A nanobody against a Virgibacillus glutaredoxin family protein

Target, a glutaredoxin family protein from Virgibacillus: MNERNVIVYVSDDCSQCDKLLAHLNTLNVNFQTKNVSENHEYMEQLQEKGVFGTPVTFVDDQMVLGLQKNKINRILSAGNQGSTFFSSEYGSY

Starting nanobody (both chains numbered sequentially): EVQLVESGGGLVQAGESLRLSCAASGSISNIKIMGWYRQPPGKQREGVAAIDDDGFTMYAESVKGRFAISKANAKNTVYLQMNSLRPEDTAVYYCKVVTSTGSYWGQGTQVTVSS

Here is the predicted structure of the unmutated complex.
């Protein structure tokens, strides 16, 4: 339902990454995962974007460092003009 | 344009500390992220620490607990406190600033840690 381009960079053995992915799953948002532990090119992409740790979420061109659930929710809500509340993310607004 | 001026590098002994600073000037509205990168001899540039506009910090695993990033918003300045330095921390350290319109790099400052 959401039309945003959401990309999450993650790494192996990353508990904050696991929590972030669980959060995104509750938002009913399509997203891609890029694991920097599995593909060196993803590590290079992070460096070019000025990011060097995981998790990192990109919503379109907006970058969110680490596990910042409320910041992700704010960015998604701003792009969904006229949207009210997501039932799966109550309290994040 | 954004101009970045780094300072604080130098030669120190293992176990000692250094404090880097980077002042941003010019067209600097809408700073989203300020951070530090380093390029060790013969290696690719790697991220060290970043701080976003909400004050959230992120560190490379290799420096967690030893390095601390902070900023002074009124001065558009980011700092990197580097404690318990090791020879493998030897690198050129670069400041990076990400704004809503682009990203900008400093010229780099050399940090050399002798064993």
């Amino acid at each position: 339902m959401n039309e945003r381009n959401v990309i999450v960079y993650v790494s192996d053995d990353c508990s904050q990454c696991d929590k972030l992915l669980a959060h995104l799953n509750t938002l009913n948002v399509n997203f891609q995962t890029k694991n920097v532990s599995e593909n060196h090119e993803y590590m290079e992409q992070l460096q070019e974007k000025g990011v060097f740790g995981t998790p990192v979420t990109f919503v379109d061109d907006q970058m969110v460092l680490g596990l910042q659930k409320n910041k992700i929710n704010r960015i998604l809500s701003a792009g969904n003009q006229g949207s009210t509340f997501f039932s799966s993310e109550y309290g994040s607004y | 344009e954004v101009q970045l001026v780094e300072s604080g590098g130098g030669l120190v002994q293992a176990g000692e500390s250094l404090r880097l600073s980077c002042a941003a000037s010019g067209s600097i509205s809408n700073i989203k992220i300020m951070g530090w990168y380093r390029q060790p001899p013969g290696k690719q540039r790697e991220g060290v620490a970043a701080i976003d506009d909400d004050g959230f910090t992120m560190y490379a695993e290799s420096v967690k607990g030893r390095f601390a990033i902070s900023k002074a918003n009124a001065k558009n300045t980011v700092y990197l406190q580097m404690n318990s330095l090791r020879p493998e921390d030897t690198a050129v350290y670069y400041c990076k600033v990400v704004t809503s319109t682009g990203s900008y790099w400093g010229q780099g400052t050399q940090v050399t840690v002798s064993s």

All structures and binding effects described here were computed, and none was measured.

Candidate 1. The edits were D52->Y + F56->V + M58->Q, all in CDR2. D52 had hydrogen-bonded to target Q68 and formed a salt bridge with target K71. F56 had rested on target L65, G66 and Q68, and M58 on target F52, G53 and T54. Carrying these edits, the binder was predicted to attach less firmly than its parent, the starting design. It could not be placed reliably. Charge pairing and nonpolar packing changed together, so no single edit could be blamed.

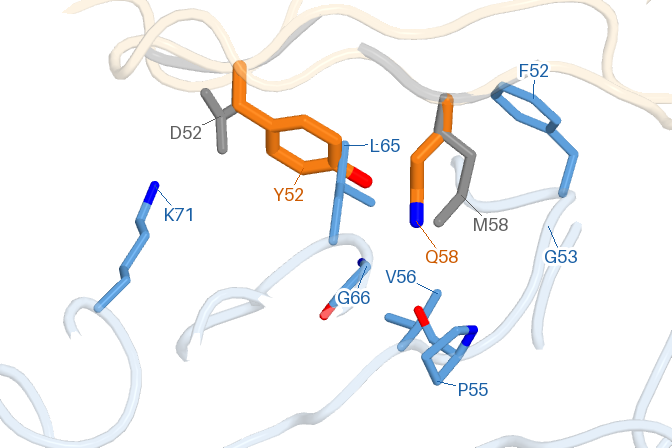
M58->Q + D52->Y on the parent's pose near target F52, G53 and K71, with old side chains gray, new ones orange and target residues blue. In every panel, a dashed line is a polar contact in that particular model; the text follows the consensus of the predictions, so the two can differ.

Candidate 2. D53->W + D54->E + Y59->Q also fell in CDR2. D53 had formed a salt bridge with target K71, D54 had paired with target K71 and R74, and Y59 had grazed target F52. For this variant, predicted affinity declined, and the binding geometry was uncertain. Glutamate kept the charge at 54, but its extra length or either accompanying edit could have upset the fit.

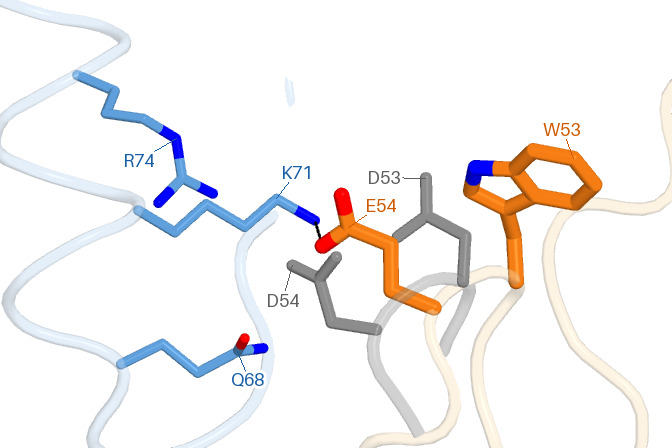
D54->E + D53->W beside target Q68, K71 and R74.

Candidate 3. F56->T alone replaced the ring lying against target L65, G66 and Q68. Relative to the parent, it seemed to disfavor complex formation in the model. No dependable pose emerged. Glycine leaves backbone exposed for a flat ring to cover, and a short, polar threonine probably could not do that job.

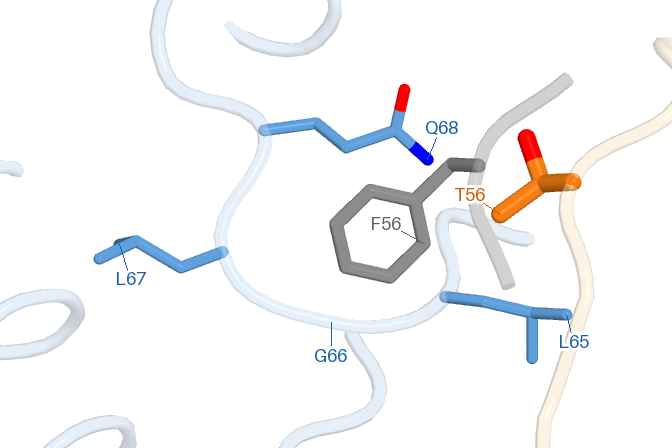
F56->T beside target L65, G66 and Q68.

Candidate 4. A50->G + D53->N + F56->Y altered CDR2 at A50, which touched target F52, at D53, which paired with target K71, and at the ring over target G66. After these edits, computed affinity was lower, with no trustworthy placement. The chemical changes were modest (a methyl removed, a charge neutralized, a hydroxyl added), suggesting that this region had little tolerance for at least one of them or for their sum.

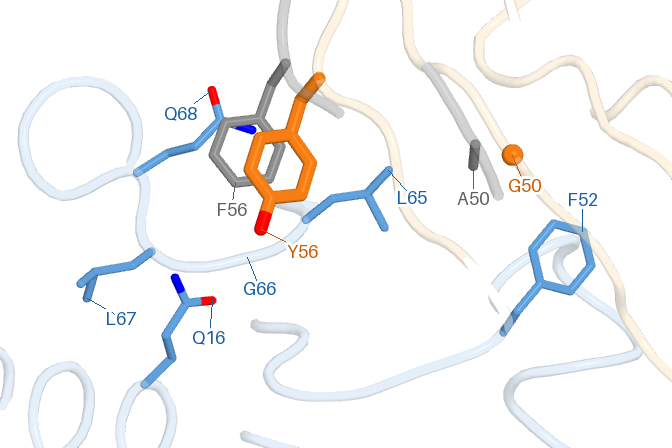
F56->Y + A50->G near target F52, L65, G66 and Q68.

Candidate 5. The edits were F56->H + M58->Y + V98->I. F56 and M58 had covered the target surfaces around G66 and F52, while V98, in CDR3, had made no lasting contact. With these edits, the binder was expected to hold the target less firmly. Its position was unresolved. A more polar ring at 56 or a rigid one replacing flexible methionine might have spoiled the packing, though neither was tested alone.

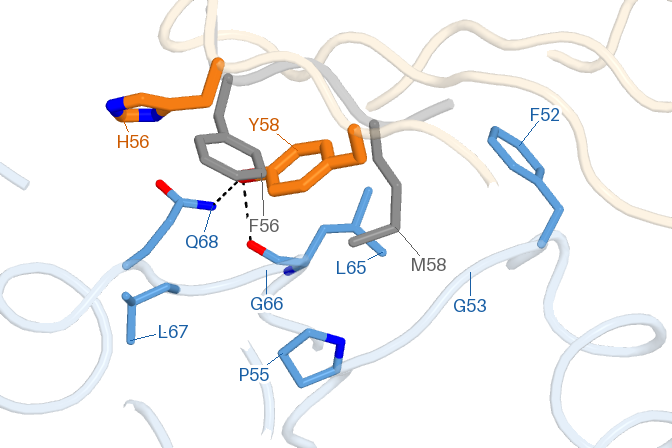
M58->Y + F56->H near target F52, G53, L65 and G66.

Candidate 6. A50->L + D52->Y + D54->P replaced the alanine against target F52, the aspartate engaging target Q68 and K71, and the aspartate engaging target K71 and R74. The variant's modelled affinity fell, and it found no convincing pose. Crowding by leucine, lost charge pairing and proline's restriction of the loop backbone were all plausible causes.

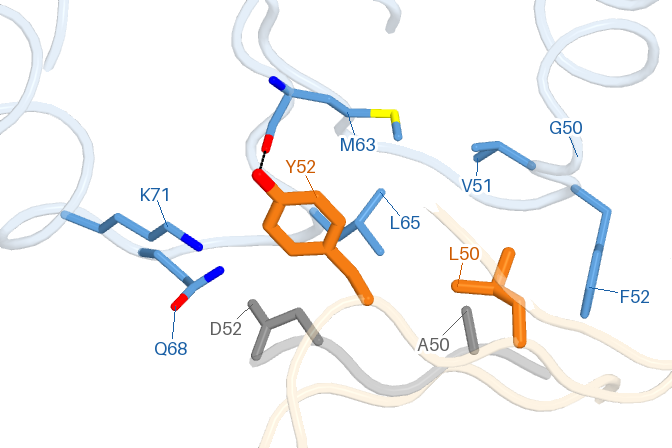
D52->Y + A50->L near target F52, L65, Q68 and K71.

Candidate 7. D53->G + D54->H + V98->K changed the aspartates facing target K71 and R74, along with the non-contacting CDR3 valine. Compared with the parent, the combination appeared to make the modelled complex less favorable. The docking was ambiguous. Removing acids and adding lysine made the binder more positive, which may have suited this basic part of the target poorly.

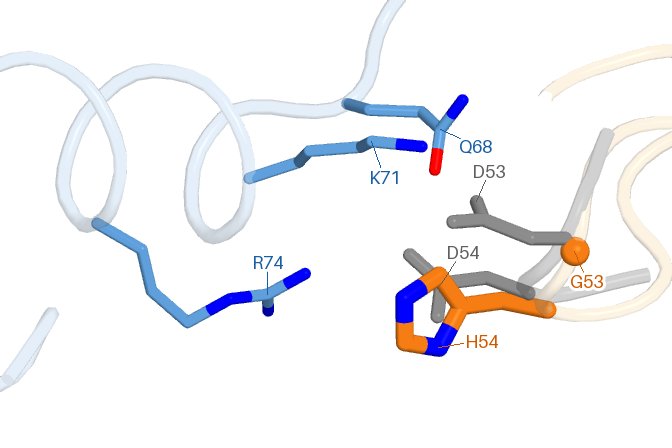
D54->H + D53->G on the parent's pose beside target Q68, K71 and R74.

Candidate 8. D52->I alone replaced the carboxylate that bonded with target Q68 and K71. Afterward, predicted affinity was lower, and the binder's location was in doubt. Isoleucine's side chain can neither accept a hydrogen bond nor balance a charge, so the likely cost was leaving those polar target groups without their partner.

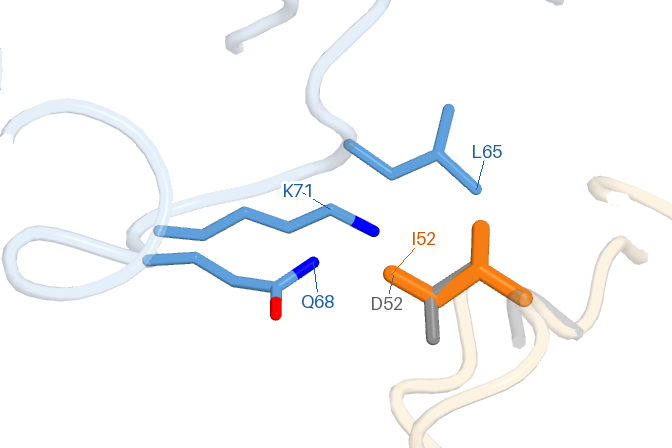
D52->I on the parent's pose beside target L65, Q68 and K71.

Candidate 9. D54->F put an aromatic ring where aspartate had formed salt bridges with target K71 and R74. Carrying it, the binder was predicted to attach less firmly. No reliable complex was obtained. In this parent, phenylalanine apparently offered too little to compensate for the lost charge pairing.

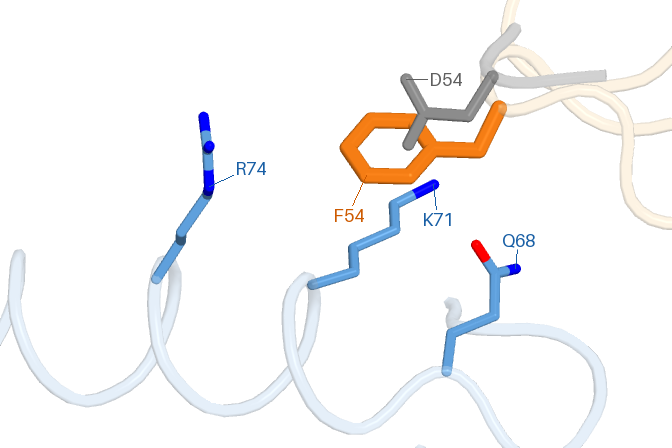
D54->F beside target Q68, K71 and R74.

Candidate 10. K96->A shortened a CDR3 lysine that had leaned on target G50. For this variant, predicted affinity improved, and it became the parent. A96 had no persistent contact, but binder V98 now met target G50, and binder S103 hydrogen-bonded to the backbone of target K49. Removing a long, positive side chain near that target lysine probably let CDR3 settle against the surface.

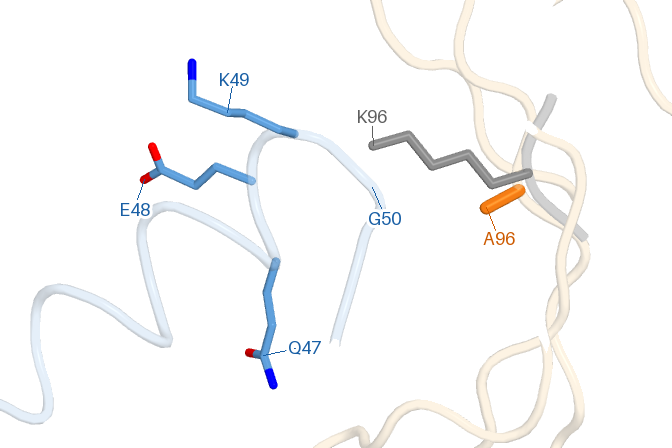
K96->A beside target E48, K49 and G50.

Candidate 11. Y59->R replaced the CDR2 tyrosine that only brushed target F52. Relative to the new parent, it seemed to disfavor binding in the computation. R59 made no steady contact with the target. So small a contact change did not explain the result, although the tyrosine may have helped support the binder's own structure.

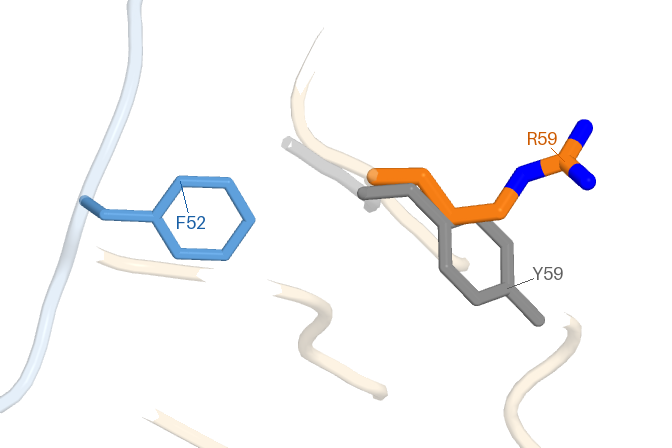
Y59->R near target F52.

Candidate 12. S100->R lengthened a CDR3 residue that had no regular contact with the target. After the edit, computed affinity was lower. R100 only skimmed target D61 and Q62. Meanwhile, binder D54 stopped packing against target K71, and binder S103 lost its hydrogen bond to target K49. In this setting, the arginine seemed to disturb existing contacts without forming a salt bridge in return.

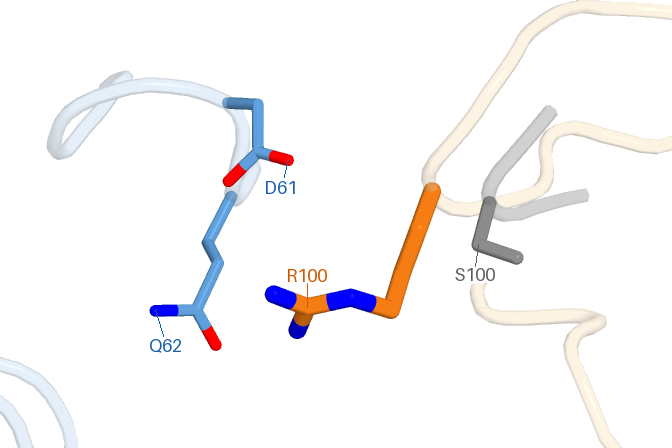
S100->R beside target D61 and Q62.

Candidate 13. I33->F enlarged the CDR1 residue sitting on target M63 and L65. With it, the binder was expected to attach about as firmly as the parent, which was retained. F33 kept those contacts and also reached target G50 and V51. However, binder Y37 lost its hydrogen bond to the backbone of target V51, V98 left target G50, and S103 released target K49. The wider coverage and these losses probably cancelled.

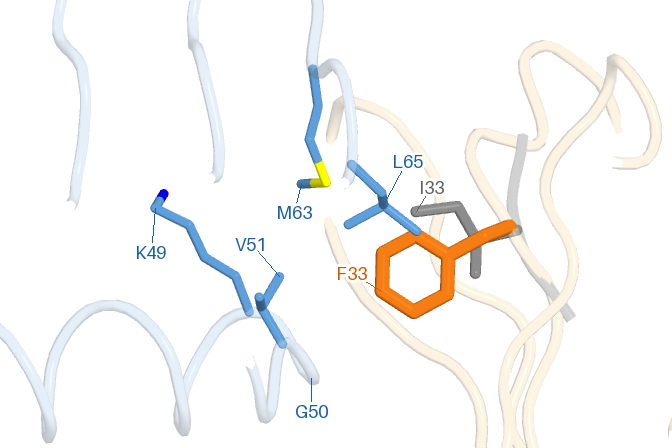
I33->F near target G50, V51, M63 and L65, with the parent laid onto the candidate's pose.

Candidate 14. D54->S replaced an aspartate that, in this parent, lay against target K71 and formed salt bridges with it and target R74. The variant's predicted affinity declined sharply, and no credible pose remained. Serine presumably supplied neither the charge to pair with these residues nor enough surface to pack along them.

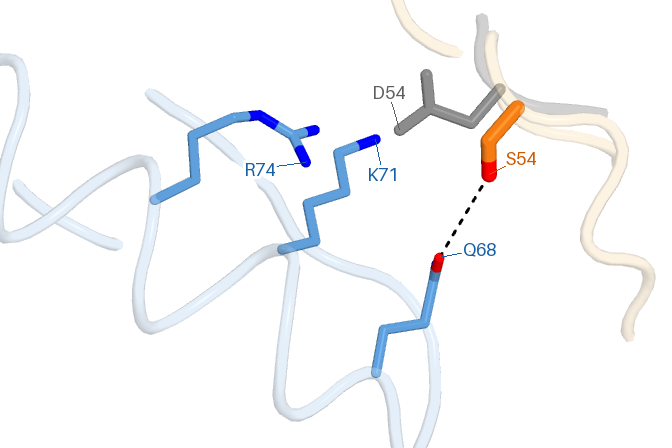
D54->S beside target Q68, K71 and R74.

Candidate 15. F56->W enlarged the ring on target L65, G66 and Q68. Relative to the parent, it seemed to disfavor the modelled complex strongly. The binder could not be positioned with confidence. Since threonine had also fared poorly as a lone edit, the site probably required phenylalanine's particular size and shape, and aromatic character was not enough.

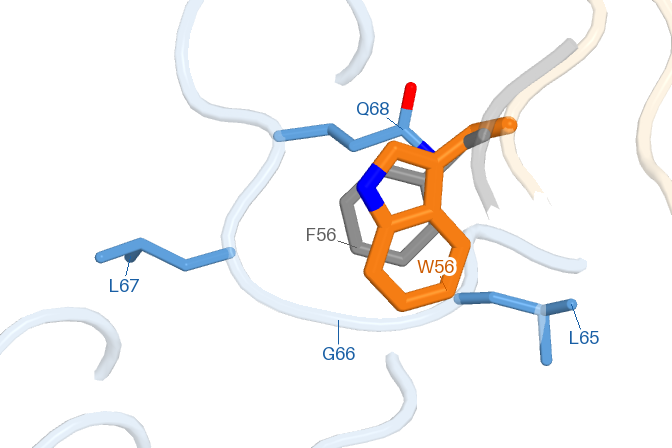
F56->W beside target L65, G66 and Q68.

Candidate 16. The edits were K32->Q + D54->W + S100->R. K32 in CDR1 and S100 in CDR3 had lacked stable contacts, while D54 had paired with target K71 and R74. After these edits, predicted affinity was much higher, and this candidate became the parent. Q32 hydrogen-bonded to the backbone of target D61 and M63 and packed against target Q62 and M63. W54 lay along target N70, K71 and R74, where its broad ring plausibly exploited the long basic side chains. R100 packed against target D61 and Q62, forming a salt bridge with the former and a hydrogen bond with the latter. Because S100->R alone had lowered predicted affinity, its effect evidently depended on its companions. Removing the positive K32 may have helped it approach, but the gain could be assigned only to the set.

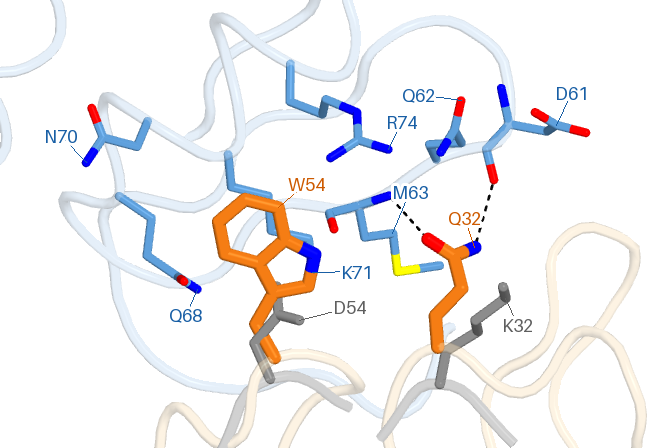
D54->W + K32->Q near target D61, Q62, M63, N70, K71 and R74.

Candidate 17. Q32->R + W54->Y + Y59->G replaced the glutamine bonded to the backbone of target D61 and M63, the tryptophan on target N70, K71 and R74, and the tyrosine at the edge of target F52. Carrying these edits, the binder was predicted to attach far less firmly. Its orientation became indeterminate. Restoring a positive charge at 32, shrinking the ring at 54 and loosening the backbone at 59 could each have contributed.

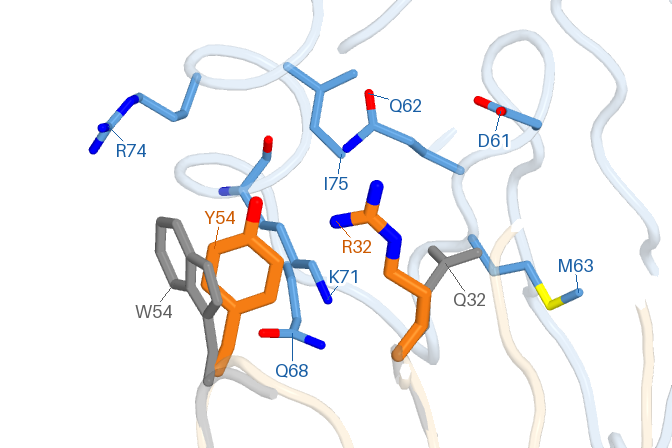
W54->Y + Q32->R on the parent's pose near target D61, Q62, M63, K71 and R74.

Candidate 18. I33->F was applied to the parent from candidate 16, where I33 still rested on target M63 and L65. For this variant, computed affinity improved, and the edit was kept. As before, F33 extended to target G50 and V51, at the expense of Y37's bond to target V51, V98's contact with target G50 and S103's bond to target K49. This time the pose shifted, and binder A24 gained contact with target F86, while binder I31 and M34 met target F85. That added nonpolar packing probably explained why the same edit now helped.

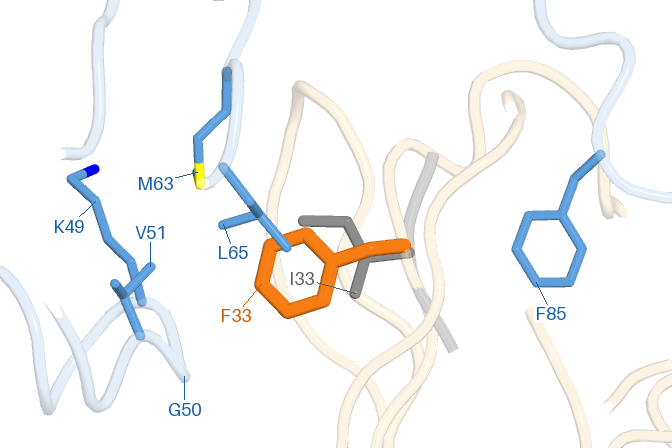
I33->F near target G50, V51, M63, L65 and F85, with the parent laid onto the candidate's pose.

Candidate 18 was the best design overall, carrying K32->Q + I33->F + D54->W + K96->A + S100->R. Its interface was modelled with confidence, and its predicted binding was far stronger than that of the starting design.

Final sequence: EVQLVESGGGLVQAGESLRLSCAASGSISNIQFMGWYRQPPGKQREGVAAIDDWGFTMYAESVKGRFAISKANAKNTVYLQMNSLRPEDTAVYYCAVVTRTGSYWGQGTQVTVSS

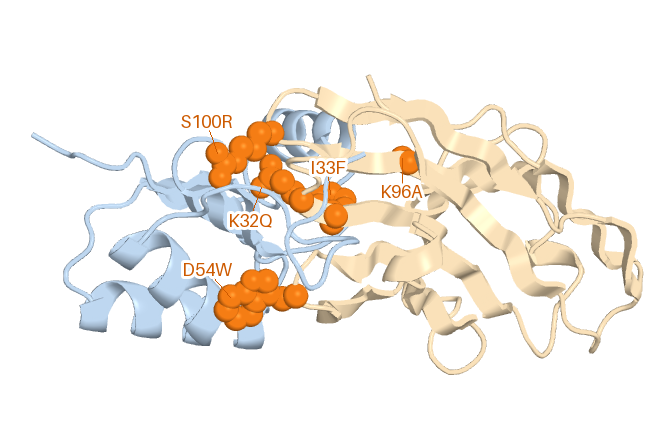
The whole final complex, with the target pale blue, the binder pale orange and side chains that differ from the start shown as orange spheres.

The predictions favored a binder that covered the target's surface from G50 to G53 and from M63 to G66 with closely fitted, mostly nonpolar side chains. Phenylalanine suited binder position 56 and, in the later parent, position 33. Binder A50 and M58 met target F52, while framework Y37 hydrogen-bonded to the backbone of target G50. Target F85 and F86, in a loop near the C terminus, offered further packing to binder I28, I31, M34, I51 and framework residues including A24 and V78. The binder's own K71 also bonded to the backbone of target F85. Edits did not directly probe this patch.

Around target Q68, K71 and R74, the predictions favored aspartate at binder position 52. D53 also paired with target K71, though it was never changed alone. Position 54 was served by aspartate or, in the best designs, by tryptophan accompanied by Q32 and R100. That neutral amide and arginine engaged target D61 to M63 through backbone hydrogen bonds and a salt bridge. At position 96, small alanine was preferred to lysine.

The predictions argued against isoleucine at 52, threonine or tryptophan at 56, serine or phenylalanine at 54, and arginine at 59. They also argued against judging an edit on one parent only, since R100 without its companions lowered predicted affinity, and F33 raised it only after the surrounding interface had changed.